# A nanobody against nucleoside 2-deoxyribosyltransferase

The starting design was a nanobody modelled against two neighbouring helices of an alphaproteobacterial nucleoside 2-deoxyribosyltransferase. All structures and binding changes here were computed, not measured. Numbering is sequential along each chain.

Target: MKVYCVHSRAFDFRNAYYKPLAQLAKATGHTFIFPHEQEDAVQNSQDIIRSCDLVVAEVSFPSIGMGIEIGWAHAYGKPIVAIFRQNANLSSSLHIITNDIHSYADPEEIASIVAPFLE

Starting nanobody: QVQLVESGGGLVQPRGSLRLSCAASGFTVSDYYVSWYRQAPGKEREMVSTISPKSGRTNYSDSVKGRFTISRDNAKNTVYLHMNSLKPEDTAVYYCNALLRGSNPWGQGTQVTVSS

Folding the sequences together gives this model.
Amino acid sequence: MKVYCVHSRAFDFRNAYYKPLAQLAKATGHTFIFPHEQEDAVQNSQDIIRSCDLVVAEVSFPSIGMGIEIGWAHAYGKPIVAIFRQNANLSSSLHIITNDIHSYADPEEIASIVAPFLE
Amino acid sequence: QVQLVESGGGLVQPRGSLRLSCAASGFTVSDYYVSWYRQAPGKEREMVSTISPKSGRTNYSDSVKGRFTISRDNAKNTVYLHMNSLKPEDTAVYYCNALLRGSNPWGQGTQVTVSS
Repeated sequence: MKVYCVHSRAFDFRNAYYKPLAQLAKATGHTFIFPHEQEDAVQNSQDIIRSCDLVVAEVSFPSIGMGIEIGWAHAYGKPIVAIFRQNANLSSSLHIITNDIHSYADPEEIASIVAPFLE
Repeated sequence: QVQLVESGGGLVQPRGSLRLSCAASGFTVSDYYVSWYRQAPGKEREMVSTISPKSGRTNYSDSVKGRFTISRDNAKNTVYLHMNSLKPEDTAVYYCNALLRGSNPWGQGTQVTVSS
């Protein structure tokens, strides 16, 4: 399974988002795409999203770029799992895009939230 | 109460075999990812093997692939690690772990020692 990881850059996404998902990828053997893992961001995210099986979106900190990528995933009919910090204010339009919306208190919970969708 | 209990560790000669057991209570093992990890003294804990919920698809680290087999007995609510062709570098404490929603319980561990 190929998973694209959407997020804003407004938080420590390498430690609080990428790290738990990278551990999940290693344990399960699935491919996770981390678009900002290197200093050069992935340039062709629309084509990558079109080719993936699942989109995971960290939606605690909205951004225009994140909204565009979620919009592409939705238009392509990709399953979308949205995760957010328990105290975040979510956009009311998110539930139009997906019903798989899950809060977390600690980044260590992220793997257990995402894992059921890798089947 | 959620609990994982590992057993079956011991002292074994090189090229020997062992079967580790991870007995679960408080949840159904077939509903979650269950993994074996190991930690040798002075080293980071490393993934050994994982079994997926429902279908039971398996994944192995490169260091154990072809020698170790993970399996699940749903009637006993237990996950096994069948270890063959054991080497001294397999010496570690072995832990099982499950990815429950909102938590990741670990067992207490079982020691495996492969004599040199």

Binder Thr50 and Asn59 (CDR2) hydrogen-bonded to the backbone at one helix end, around target Lys26 and Ala27, flanked by binder Tyr33 and Met47. Binder Pro53 rested on the target's terminal Glu119, while CDR3 lay along the other helix, at target Glu108 and Ser112.

Each variant was compared with its parent, the best design so far. All changes are to the binder.

## CDR2 and CDR3 across the two helices

With p.Thr50Leu, p.Leu99Phe and p.Asn104Val, computed binding fell sharply. No reliable pose emerged. Leucine and valine cannot make the side-chain hydrogen bonds that Thr50 and Asn104 had offered the backbone of target Ala27 and Glu108, which may have mattered.

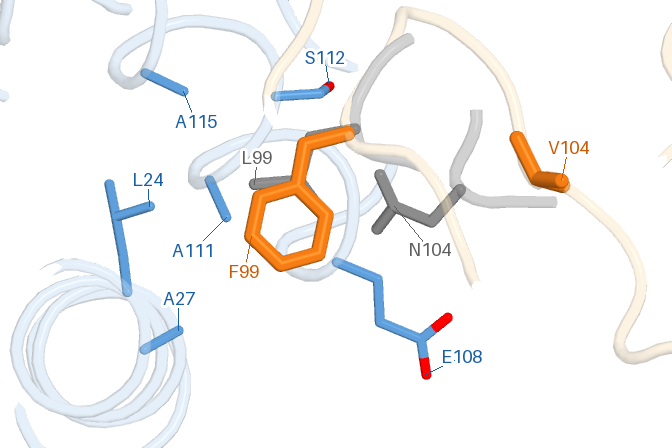
p.Leu99Phe and p.Asn104Val overlaid on the parent's pose near target Glu108 and Ser112, with old side chains gray, new ones orange and target residues blue. Throughout, dashed lines are the polar contacts of just the one model drawn; only those that persist from model to model count as bonds in the text.

The variant carrying p.Asn59Ala, p.Leu99Phe and p.Gly102Lys badly underperformed in silico. It could not be placed with confidence. Alanine removed the amide that bonded to target Lys26 and Ala27, while the other changes added bulk near target Ser112.

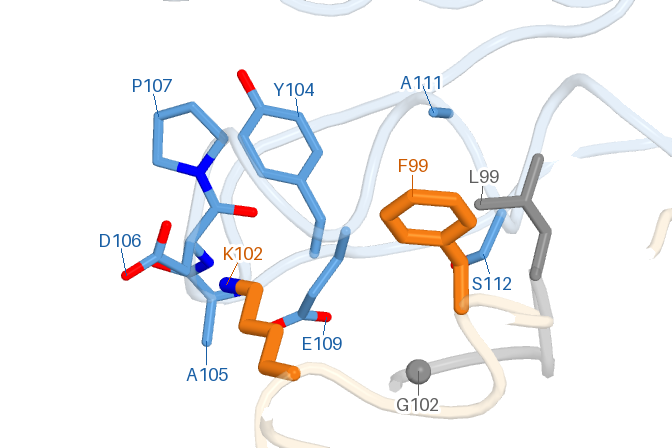
p.Leu99Phe and p.Gly102Lys overlaid on the parent's pose near target Ala111 and Ser112.

Together, p.Tyr33Leu and p.Pro53Ala improved predicted binding. Leu33 only grazed the target, but Ala53 formed a backbone hydrogen bond to target Glu119, plausibly using the NH that proline lacks. Binder Ser55 also bonded to Glu119, and binder Arg57 settled against target His30. This variant became the parent.

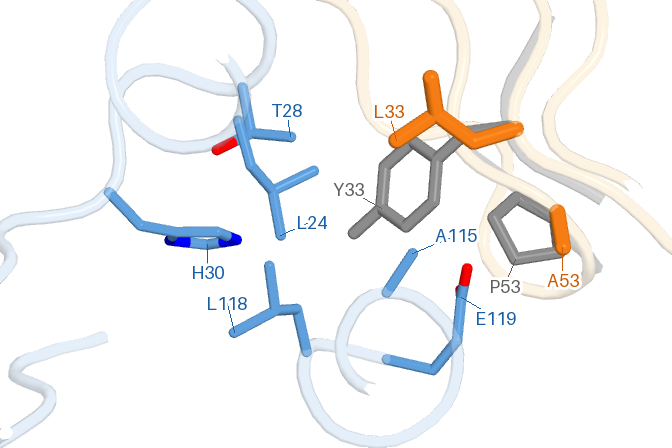
p.Tyr33Leu and p.Pro53Ala near target Leu24, Thr28 and Glu119.

The pair p.Thr50Leu and p.Asn59Thr was predicted to be strongly deleterious. Its pose was uncertain. Both parent residues had bonded to the backbone around target Ala27, where helix-end carbonyls welcome donors. Leucine offers none, and threonine may have been too short.

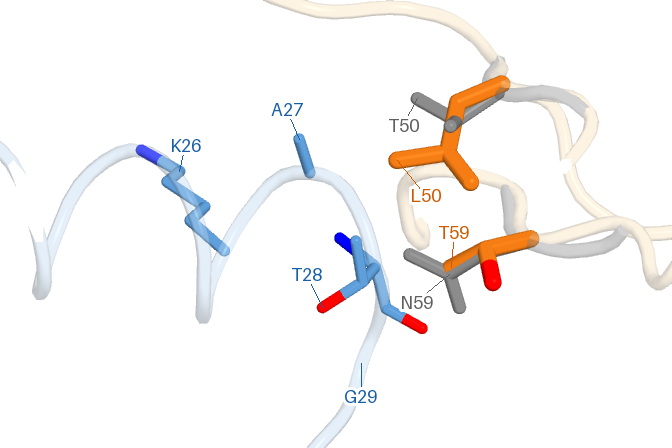
p.Asn59Thr and p.Thr50Leu overlaid on the parent's pose beside target Lys26 to Gly29.

## The chain terminus, helix end and CDR3 flank

Combining p.Val29Leu with p.Lys54Arg greatly reduced predicted binding. Lys54 had made a backbone hydrogen bond to target Glu119, which Arg54 merely brushed. Binder position 29 had no stable target contact either way, so any effect there was presumably indirect.

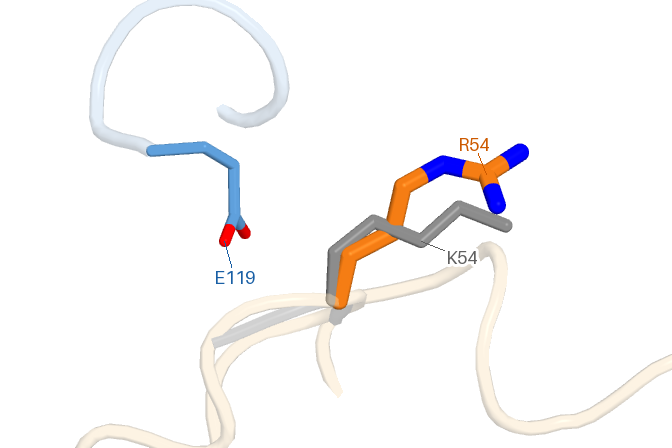
p.Lys54Arg beside target Glu119.

Computed binding dropped steeply with p.Ser35Tyr and p.Arg101Ser. No dependable pose remained. Serine lacks the reach with which Arg101 had bonded to and lain against target His102, and tyrosine may have crowded the spot where Ser35 skimmed target Ala27.

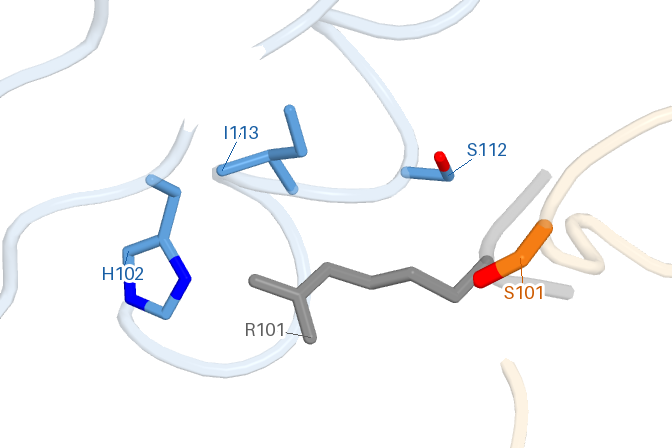
p.Arg101Ser near target His102, Ser112 and Ile113.

A variant with p.Leu33Ala, p.Ser55Asn and p.Leu99Arg underperformed by a wide margin in silico. Its placement was unresolved. It replaced a hydroxyl bonded to target Glu119, shortened an already marginal side chain, and put a charge where Leu99 had covered target Ala111 and Ser112.

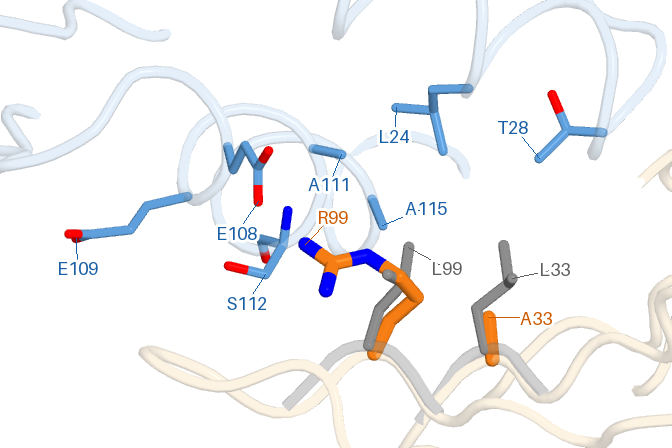
p.Leu99Arg and p.Leu33Ala overlaid on the parent's pose near target Thr28, Ala111 and Ser112.

Predicted binding was much reduced by p.Asn59Val with p.Arg101Asp. The complex could not be modelled confidently. Valine cannot reproduce Asn59's bonds to target Lys26 and Ala27, and aspartate brought a short, negative side chain to an acidic region of the target.

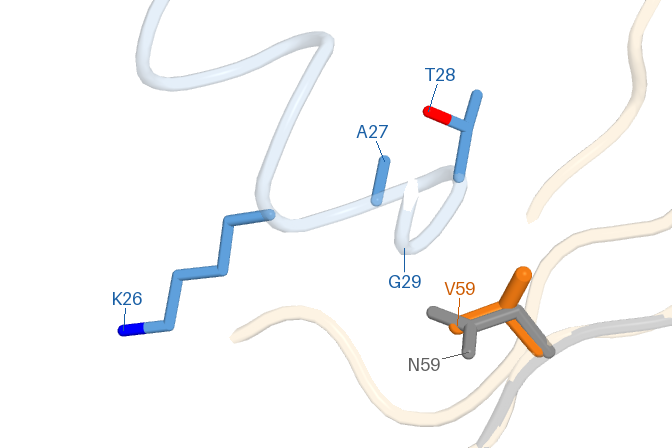
p.Asn59Val overlaid on the parent's pose beside target Lys26 to Gly29.

With p.Ala53Leu and p.Arg57Ala, computed binding went far down. Leu53 leaned on target Pro116 and Glu119 but lacked Ala53's backbone bond. Ala57 gave up arginine's bond to the target Thr28 backbone and its contact with His30. Binder Arg101 also shifted from target His102 to Ser103. The added packing apparently did not repay the losses.

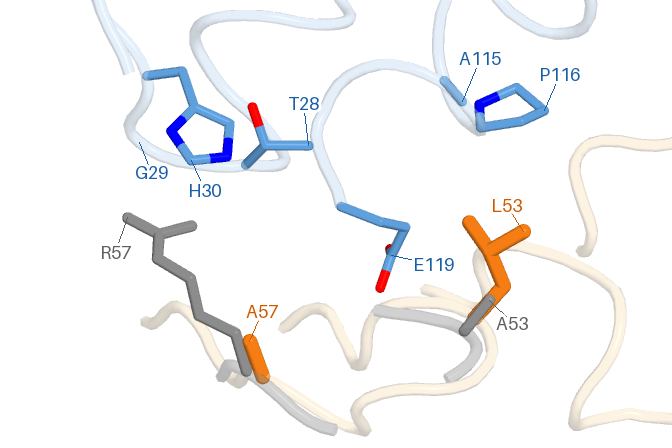
p.Ala53Leu and p.Arg57Ala near target Thr28, His30, Pro116 and Glu119.

The combination of p.Arg57Leu, p.Asn59Tyr and p.Leu99Tyr was predicted to be highly deleterious. It yielded no trustworthy pose. It replaced two donors to the target backbone at Lys26 to Thr28 and enlarged the residue over target Ala111, so the cause could not be isolated.

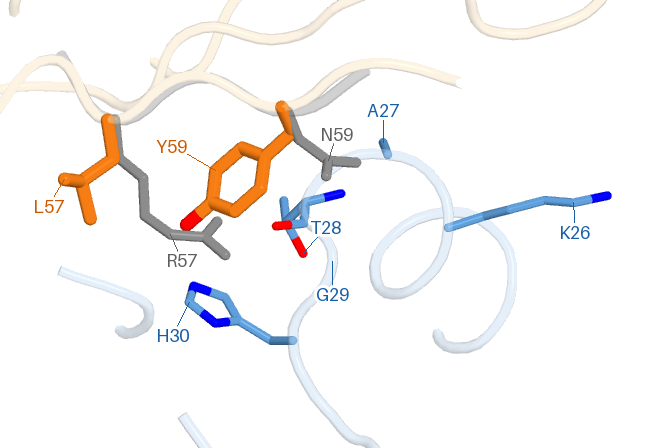
p.Asn59Tyr and p.Arg57Leu beside target Lys26 to His30.

Introducing p.Asp31Ser, p.Ala53Val and p.Leu100Ser sharply lowered computed binding. The pose was again doubtful. Asp31 had made no lasting contact and Leu100 very little, so one possibility is that branched valine disturbed the loop holding target Glu119.

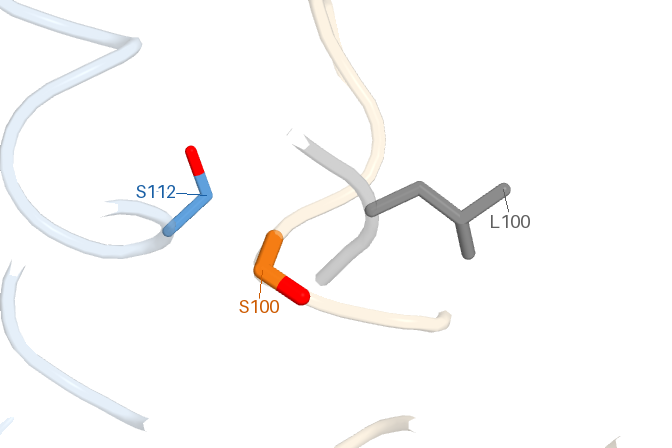
p.Leu100Ser overlaid on the parent's pose beside target Ser112.

The variant with p.Asn59His and p.Leu100Ile outperformed its parent in silico. His59 kept the bond to the target Lys26 backbone, lost the one to Ala27, and lay against Thr28 and Gly29, suggesting that a compact ring with a donor suits this helix end. Ile100, like leucine, hardly met target Ser112. Binder Arg101 left target His102 for a backbone bond to Ser103 and a salt bridge with Glu109. Both changes were carried forward.

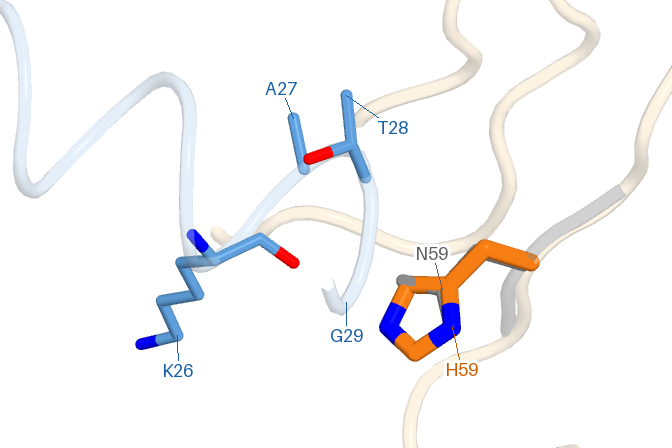
p.Asn59His beside target Lys26 to Gly29.

## Around target Ala27, Glu109 and Glu119

Pairing p.Ser35Tyr with p.Arg101Tyr reduced predicted binding severely. No pose was well supported. Tyrosine could not keep Arg101's salt bridge to target Glu109, but p.Ser35Tyr had now featured in both heavy losses involving position 35, making crowding near target Ala27 a suspect.

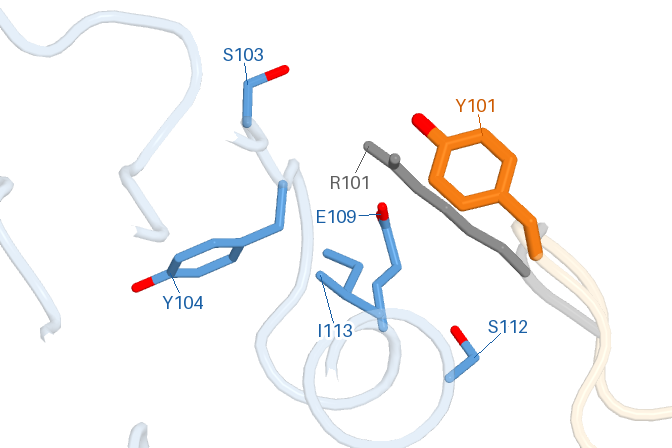
p.Arg101Tyr overlaid on the parent's pose near target Ser103, Glu109 and Ile113.

Predicted binding was essentially unchanged by p.Thr50Ser and p.Lys54Arg, and the parent was kept. Ser50 preserved the bond to the target Ala27 backbone without threonine's packing, suggesting that the hydroxyl was what mattered. Arg54 again lost the bond to target Glu119, while binder Leu33 gained contact with target Thr28. This tolerance cast suspicion on p.Val29Leu in the earlier pairing, although the parents differed.

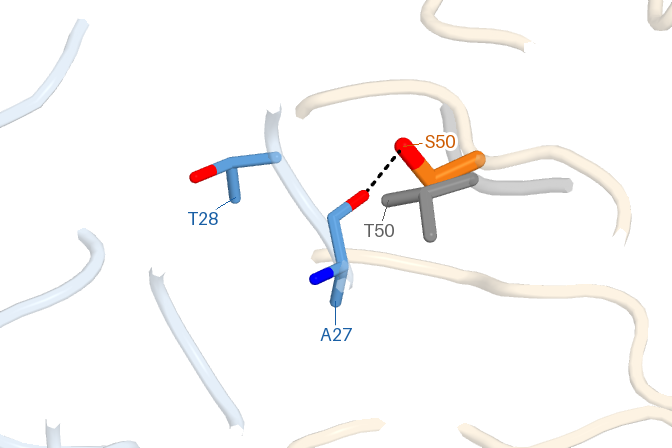
p.Thr50Ser beside target Ala27 and Thr28.

For p.Ser52Asn with p.Arg57Ser, computed binding went down markedly. Asn52 made fuller contact with target Glu119 than serine had, but Ser57 lost arginine's hold on target Thr28 and His30. As with alanine, a short residue at 57 seemed unable to reach.

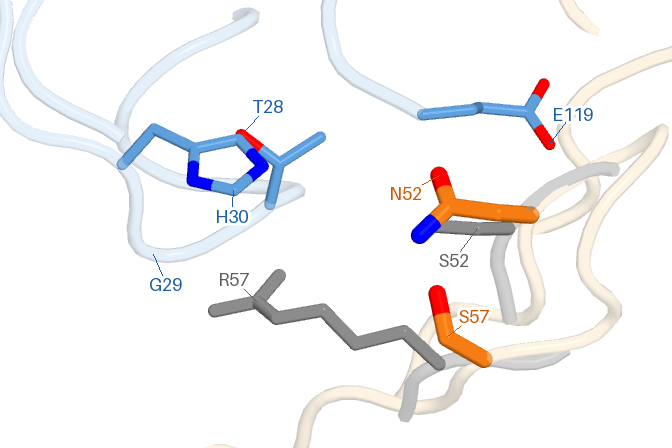
p.Arg57Ser and p.Ser52Asn near target Thr28, His30 and Glu119.

The set p.Asp31Ser, p.Leu33Phe and p.Arg101Phe was predicted to be beneficial. Phe33 packed against target Thr28, Ala115 and Glu119, apparently filling space that leucine had left. Phe101 gave up arginine's polar bonds but lay on target Glu109 and Ile113, so the salt bridge was evidently dispensable. Ser31 made no stable contact. Binder Asn104 regained its bond to target Glu108, and binder Thr50 lost its packing on target Ala27. No single change could be credited, and all three entered the new parent.

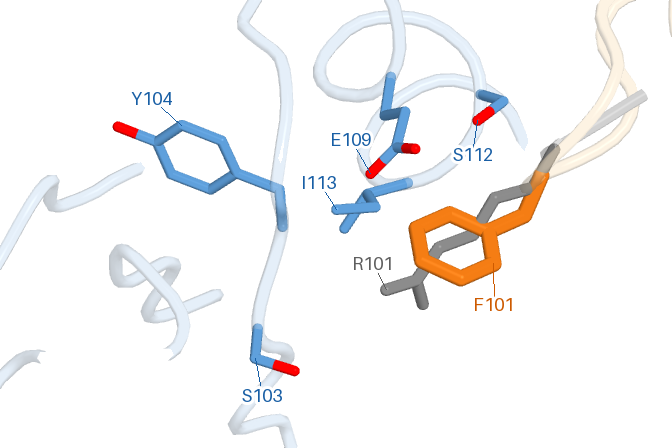
p.Arg101Phe near target Ser103, Glu109 and Ile113.

With p.Ser55His and p.Asn104His, the variant underperformed heavily in silico. His55 kept the backbone bond to target Glu119 but lost serine's side-chain bond, and His104 only grazed target Glu108, whose backbone asparagine had bonded. The rings probably could not match the geometry of the smaller donors.

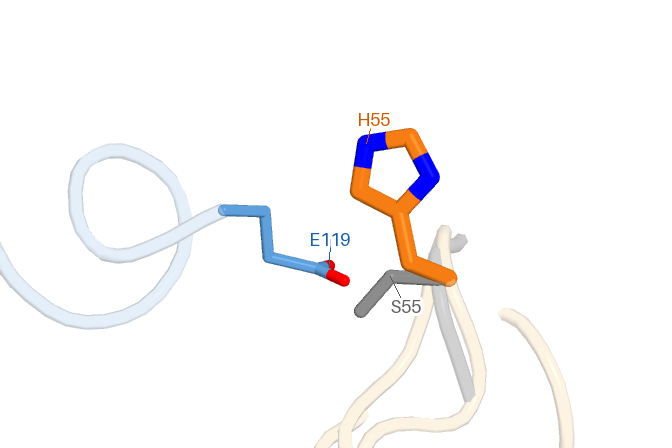
p.Ser55His beside target Glu119.

## The resulting interface

The best design carried p.Asp31Ser, p.Tyr33Phe, p.Pro53Ala, p.Asn59His, p.Leu100Ile and p.Arg101Phe. Its predicted binding was far better than the starting design's, with a confidently modelled interface.

Final nanobody: QVQLVESGGGLVQPRGSLRLSCAASGFTVSSYFVSWYRQAPGKEREMVSTISAKSGRTHYSDSVKGRFTISRDNAKNTVYLHMNSLKPEDTAVYYCNALIFGSNPWGQGTQVTVSS

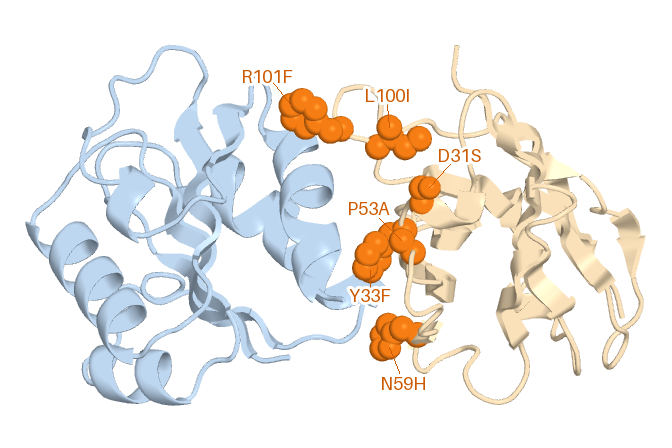
The final complex, with the target pale blue, the binder pale orange and side chains that differ from the start as orange spheres.

The predictions favor hydrogen-bond donors facing the target backbone at Lys26 to Thr28: a small hydroxyl at binder position 50, a long arginine at 57 and histidine at 59. They also favor wrapping target Glu119 with the backbone of binder residues 53 to 55, with alanine at 53 and serines at 52 and 55.

Along the other helix, the favored binder residues were phenylalanine at 33, bridging target Thr28 and Ala115; leucine at 99, over target Ala111 and Ser112; phenylalanine at 101, on target Glu109 and Ile113; and asparagine at 104, bonded to the target Glu108 backbone.

The predictions argue against bulk at binder positions 35, 53 and 99, shortening 57, and swapping the donors for hydrophobic or ill-fitting residues. Because changes always came in combination, these preferences remain inferences.